The site considered here on SdhE, an FAD assembly factor from Anaplasmataceae, poses a problem of mixed chemistry. Its largely helical surface sets aromatic rings and leucines beside asparagine, serine and lysine, so a binder has to cover nonpolar surface without stranding polar groups. All structures and binding changes below are computed from modelled interfaces, not measured.

The target sequence is: MNELLVKRKKLLYRSLHRGCKEMDIILGNFASHYIHLLSSEDIDKYETIVSTNDHQLYKYIIGQDPIPQYLDNSIMKNIISFNESLVRSKLLA

The starting binder, a nanobody, is: QLQLVESGGGLVQAGGSMRLSCAASRNIGHSVLGWHRQAPGKQRELVAKIMLSSTDYADSVKGRFTISRDNTKNTVYLQMNSLKVEDTAVYYCAALVPLTGETYWGQGTQVTVSS

A model of the two together, with the target as the first chain:
Amino acid sequence: MNELLVKRKKLLYRSLHRGCKEMDIILGNFASHYIHLLSSEDIDKYETIVSTNDHQLYKYIIGQDPIPQYLDNSIMKNIISFNESLVRSKLLA
Amino acid sequence: QLQLVESGGGLVQAGGSMRLSCAASRNIGHSVLGWHRQAPGKQRELVAKIMLSSTDYADSVKGRFTISRDNTKNTVYLQMNSLKVEDTAVYYCAALVPLTGETYWGQGTQVTVSS
């Protein structure tokens, strides 16, 4: 059994089922695109992000609050970039 | 069918710089993009890749090469500085479409570094 494969599946499920529409969209789409491409180190970074309260996390992603040090990593930057792409696509539609 | 076309290769002296470009026929905004190279008699190797804003490099090129992308132009770049004779290879652009897992390759551009 590949522990990393199981962890990816659990994180994908958690990303899709946040209970907050905005965070379902952001994290659900990010994970659907990229979860299978993340290394074990990147998966650990993503797990920390996914474990963060949605209210706080949303503010970090949209730039309303500064990102705390423990979340300031390459995966958070990728999520922010991905969300900017989603917002731009919606505005251009 | 996604098409990738590399350009910018050629002959350069060791210590010099060169910028490669790869133009895509369609939107590549969410694709994982990369540059690979193949020297004569060697296997093709990953040089650099970019996923959204996150970059990764082969140890042999860290600090010398920079991958970047311009999604408005559907183009990915490789800036190569402090070139060495060992960098001589055919350089290939690659795009991985994450939802399908399909990888598309360009035809390659020759980079020759002379001493």

Numbering is sequential along each chain. Each variant is made from and compared with the baseline, the best design up to that point.

The first variant combines M51Q in CDR2 with P98F in CDR3. The binder's M51 rests on target Y34 and L38, and its P98 on target H33 and Y34. Adding the pair should make binding weaker. No reliable pose emerges, so the cost could lie in the polar amide, in exchanging a rigid proline for a bulky ring, or in both.

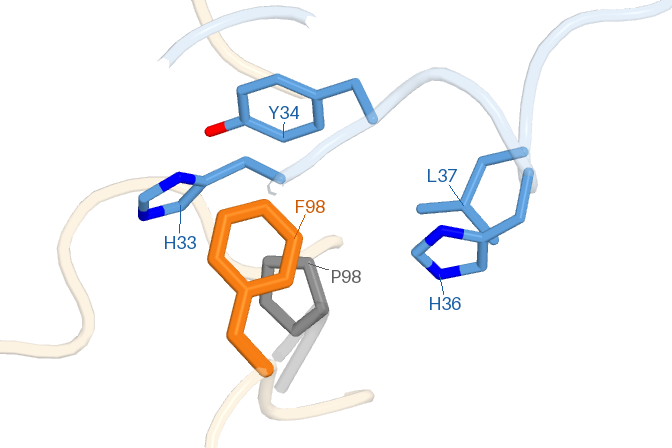
P98F is laid onto the earlier pose near target H33, Y34 and L37, with the old side chain gray, the new one orange and target residues blue. Dashes in these pictures mark polar contacts in a single prediction; the discussion ignores those that don't recur across predictions.

P98S and L99H change neighbouring CDR3 residues that both touch target H33, with the proline also meeting Y34. In the model, they appear to impair binding. The new contacts are uncertain, but a more flexible loop or poorer nonpolar cover for H33 may be responsible.

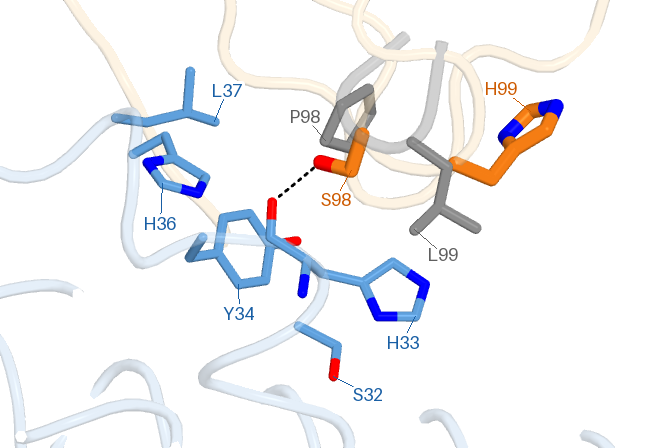
P98S and L99H are shown near target S32, H33 and Y34.

L96T puts a smaller, partly polar residue in place of a CDR3 leucine that lies against target L37. On the model's reading, it is a non-event for binding, and it is not kept. Threonine still reaches L37, which suggests that this contact does not need a full leucine. Elsewhere, the binder's H30 loses touch with target H33.

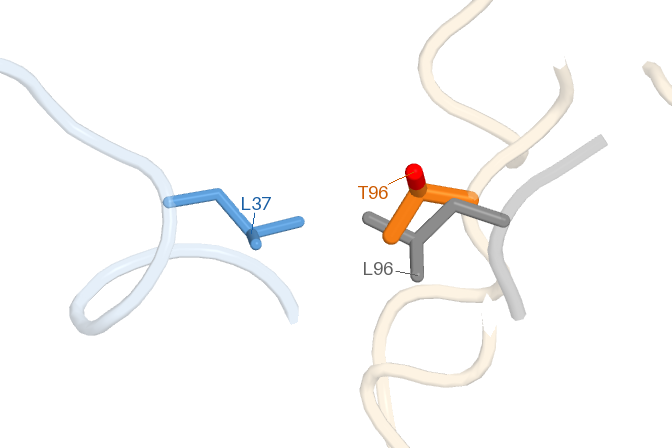
L96T is shown beside target L37.

L96F replaces the same leucine, on target L37, with an aromatic residue. This likely makes the nanobody a looser binder than the baseline, according to the prediction. It cannot be placed with confidence, perhaps because the ring needs more room than the position offers.

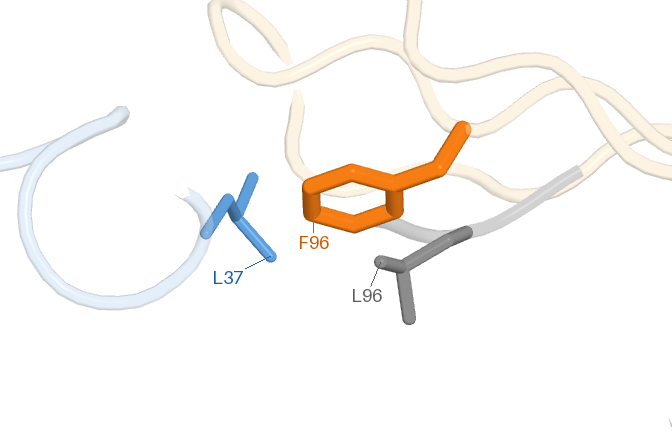
L96F is shown beside target L37.

G29T and H30I come together in CDR1. G29 has no lasting contact, while H30 touches target H33 and F82 and hydrogen bonds to S85, with a backbone hydrogen bond to Y34. The variant is predicted to bind more strongly and becomes the baseline. I30 keeps the Y34 bond and the F82 contact, and T29 only grazes S85. The binder's M51 and L52 lose target L38 and F30, respectively. These contacts do not explain the gain, and neither substitution can be credited alone.

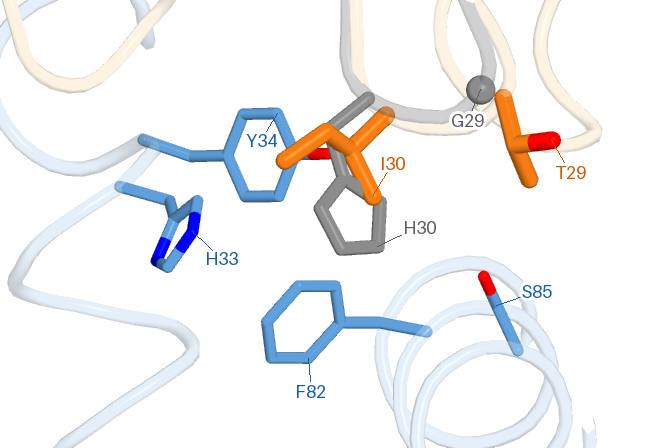
G29T and H30I are shown with target H33, Y34, F82 and S85.

L52F and L99G replace a CDR2 leucine that sits against target Y34, N78 and F82 and a CDR3 leucine that now touches target S32 and H33. Together they are expected to weaken binding. With no dependable pose, crowding at position 52 and the missing side chain at 99 are both plausible causes.

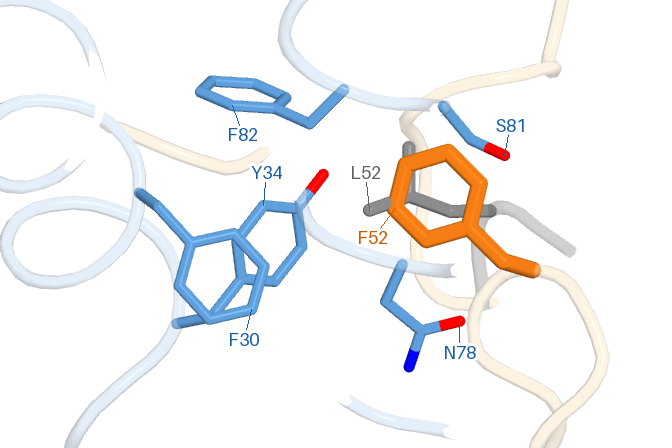
L52F is shown among target F30, Y34, N78 and F82.

S53V removes a CDR2 hydroxyl. The serine hydrogen bonds to target N78, in addition to a backbone bond with the same residue. The substitution appears to improve modelled binding and is carried forward. Valine keeps the backbone bond and lies against target K77 and N78, while the binder's M51 gains contact with target L38 and N78. A compact nonpolar group on the carbon atoms of these polar side chains is probably worth more than the hydroxyl's bond, for which water competes.

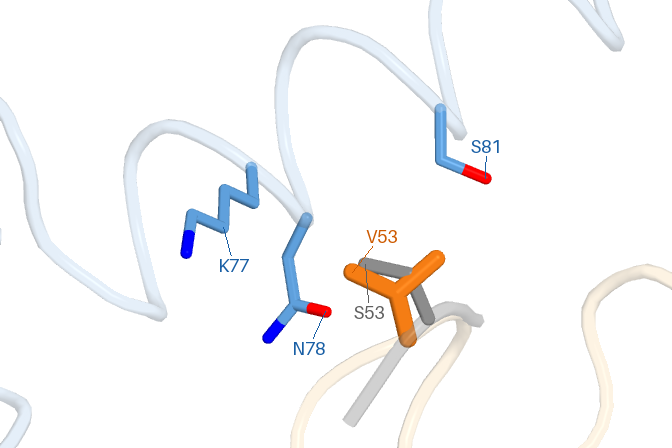
S53V is shown with target K77, N78 and S81.

L52F alone enlarges the leucine that meets target Y34, N78 and F82. The prediction is a large loss for binding. No convincing pose remains, and since phenylalanine is also hydrophobic, the likely problem is size or shape.

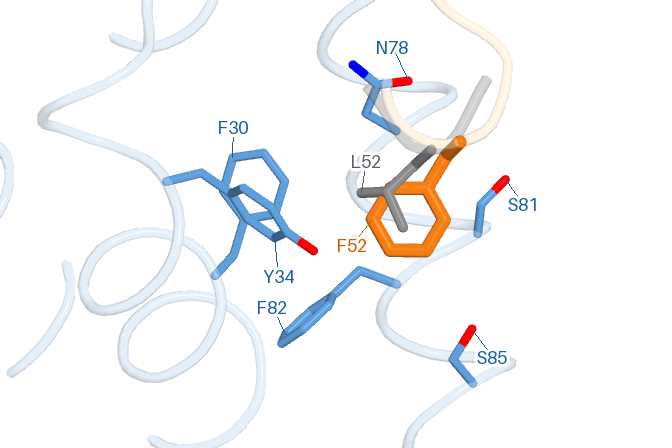
L52F is shown near target Y34, N78, F82 and S85.

S54H puts a ring in place of a CDR2 serine that has both backbone and side-chain hydrogen bonds with target N78. The result is expected to be a far looser binder. Its placement is unresolved, but histidine may be too large to preserve the close approach those bonds require.

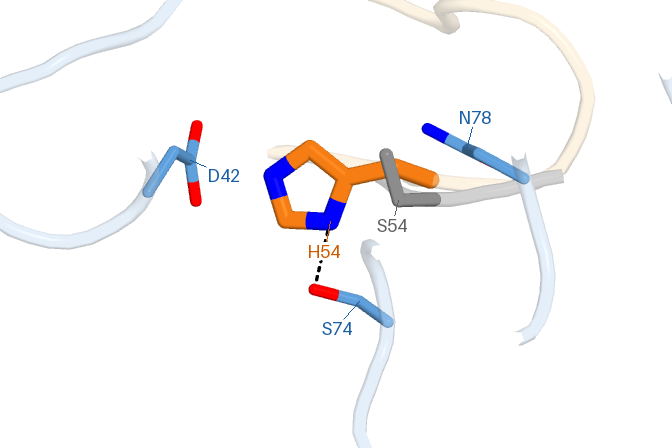
S54H is shown with target D42, S74 and N78.

I30H and S31D restore the CDR1 histidine and add an acid beside it. I30 touches target F82 and has the backbone bond to Y34, whereas S31 has no consistent partner. This variant is computed to bind more strongly than the baseline, and both substitutions stay. H30 keeps those contacts and regains the hydrogen bond to target S85, although the binder's M51 no longer packs against target L38 and N78. The recovered bond may explain the gain, but an indirect effect of D31, which makes no stable contact, cannot be excluded.

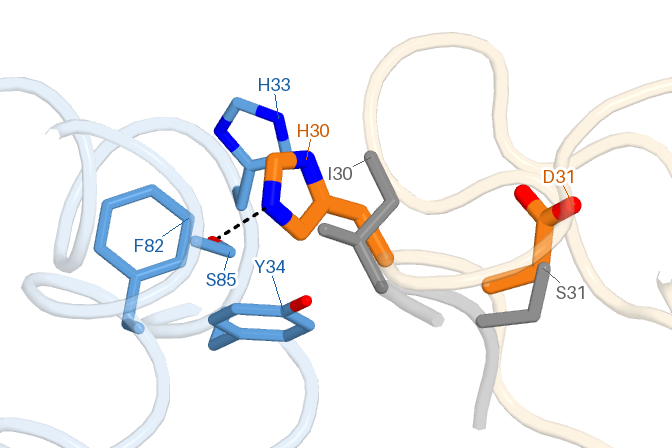
I30H and S31D are shown with target H33, Y34, F82 and S85.

L96T is tried again on this baseline, where the leucine still rests on target L37. Adding it should make binding tighter, and it is retained. Threonine holds the L37 contact, while the binder's V32 now reaches target Y34 and its M51 reaches target L37 and L38. The shorter side chain may let its neighbours settle closer. Given the earlier neutral result, the benefit seems to depend on the surrounding sequence.

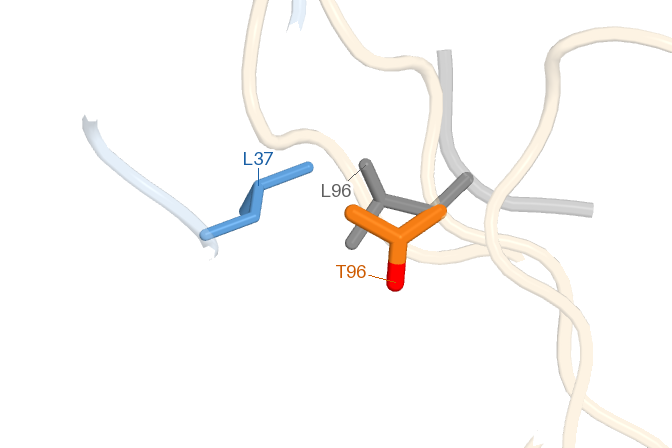
L96T is shown next to target L37.

L52Y and P98H bring polar rings into CDR2 and CDR3. The leucine contacts target Y34, N78 and F82, and the proline target H33 and Y34. The pair appears to impair predicted binding severely, and it yields no trustworthy pose. The result for L52F suggests that tyrosine could be enough to cause this, but the histidine's share is unknown.

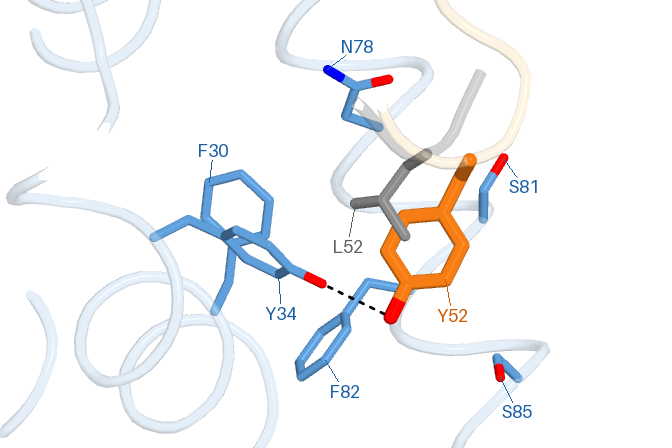
L52Y is shown among target F30, Y34, N78 and F82.

V53Y enlarges the valine that now lies across target K77, N78 and S81. As the model sees it, this is a heavy loss for binding. Tyrosine keeps K77, S81 and the backbone bond but stops packing against N78, and the binder's V32 takes over from M51 on target L37. These shifts are modest for so large an effect, though they suggest that the ring fits poorly over N78.

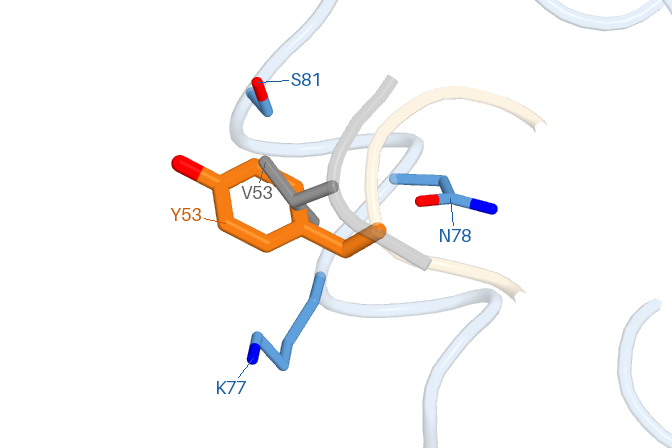
V53Y is shown with target K77, N78 and S81.

T96S removes a methyl group from the threonine touching target L37. The nanobody is predicted to be neither tighter nor looser, so threonine stays. Serine still meets L37, and the binder's V32 replaces M51 against that residue. The methyl therefore seems dispensable.

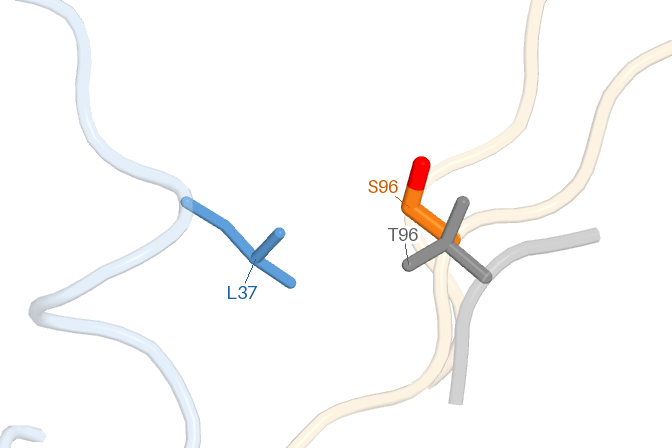
T96S is shown beside target L37.

H30L exchanges the histidine that rests on target F82 and bonds to Y34 and S85. The variant is expected to bind less strongly than the baseline. Leucine preserves the F82 contact and the backbone bond to Y34 but cannot bond to S85, and the binder's M51 loses target L37. This supports a role for histidine's polar ring and hints that the earlier gain with H30I owes more to G29T, which is never tested alone.

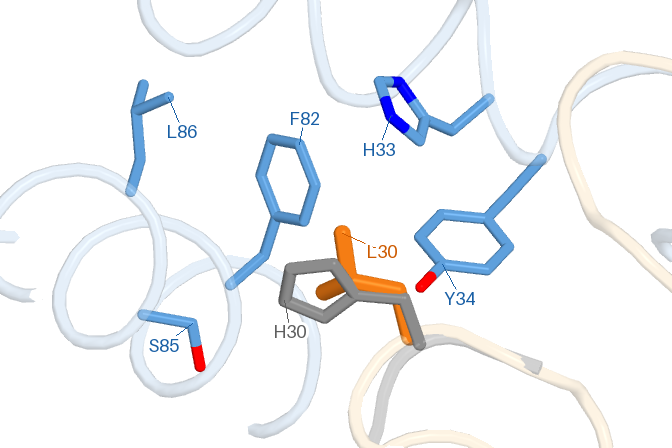
H30L is shown with target Y34, F82, S85 and L86.

L52R introduces a long, charged side chain where leucine meets target Y34, N78 and F82. It should make binding far weaker. The model finds no settled arrangement, plausibly because arginine both crowds the site and would have to shed water from its charge.

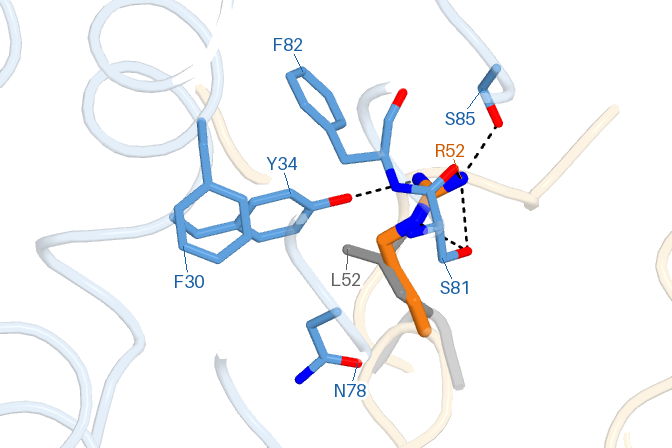
L52R is shown among target F30, Y34, N78 and F82.

L52S puts a small, polar residue in place of that leucine against target Y34, N78 and F82. It appears to impair computed binding greatly. The pose is again uncertain, but serine probably leaves the aromatic surface uncovered, so avoiding bulk is not enough here.

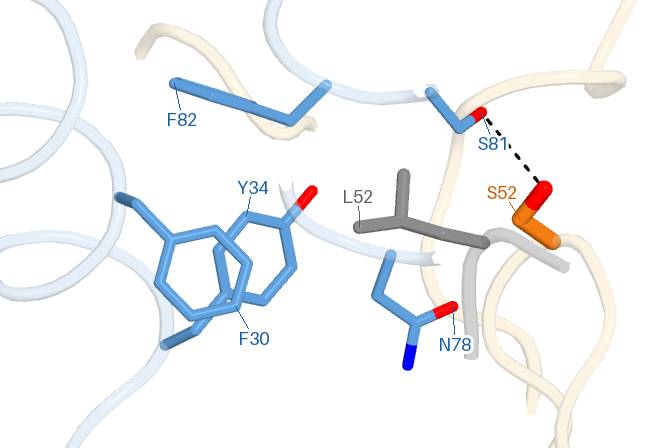
L52S is shown among target F30, Y34, N78 and F82.

The best design overall carries G29T, S31D, S53V and L96T, with histidine back at position 30. It has a confidently modelled interface and is predicted to bind far better than the starting nanobody.

Its sequence is: QLQLVESGGGLVQAGGSMRLSCAASRNITHDVLGWHRQAPGKQRELVAKIMLVSTDYADSVKGRFTISRDNTKNTVYLQMNSLKVEDTAVYYCAATVPLTGETYWGQGTQVTVSS

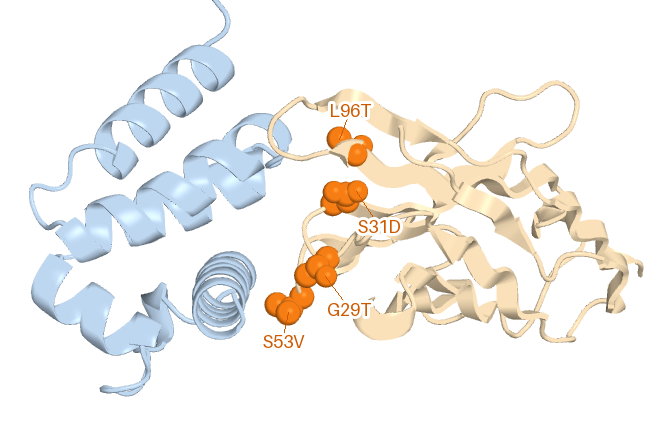
The whole final complex is shown with the target pale blue, the binder pale orange and the side chains that differ from the start as orange spheres.

The predictions favor a binder whose CDR2 fits closely over target Y34, N78 and F82. Binder position 52 wants leucine, as the aromatic, charged and small polar replacements all fare badly. Position 53 prefers a compact nonpolar valine against target K77, N78 and S81, and position 54 a small serine that hydrogen bonds to N78. Rings are best avoided at all three. Next to them, M51 spans target Y34, L37 and L38.

In CDR1, the predictions favor histidine at 30, which both covers target F82 and bonds to S85. The binder's T29 and D31 accompany predicted gains, but their separate worth is unknown. In CDR3, threonine or serine suits position 96 against target L37, and phenylalanine does not. The binder's P98 and L99 cover target H33 and, like M51, are sensible to keep, although the evidence for these three comes only from paired substitutions.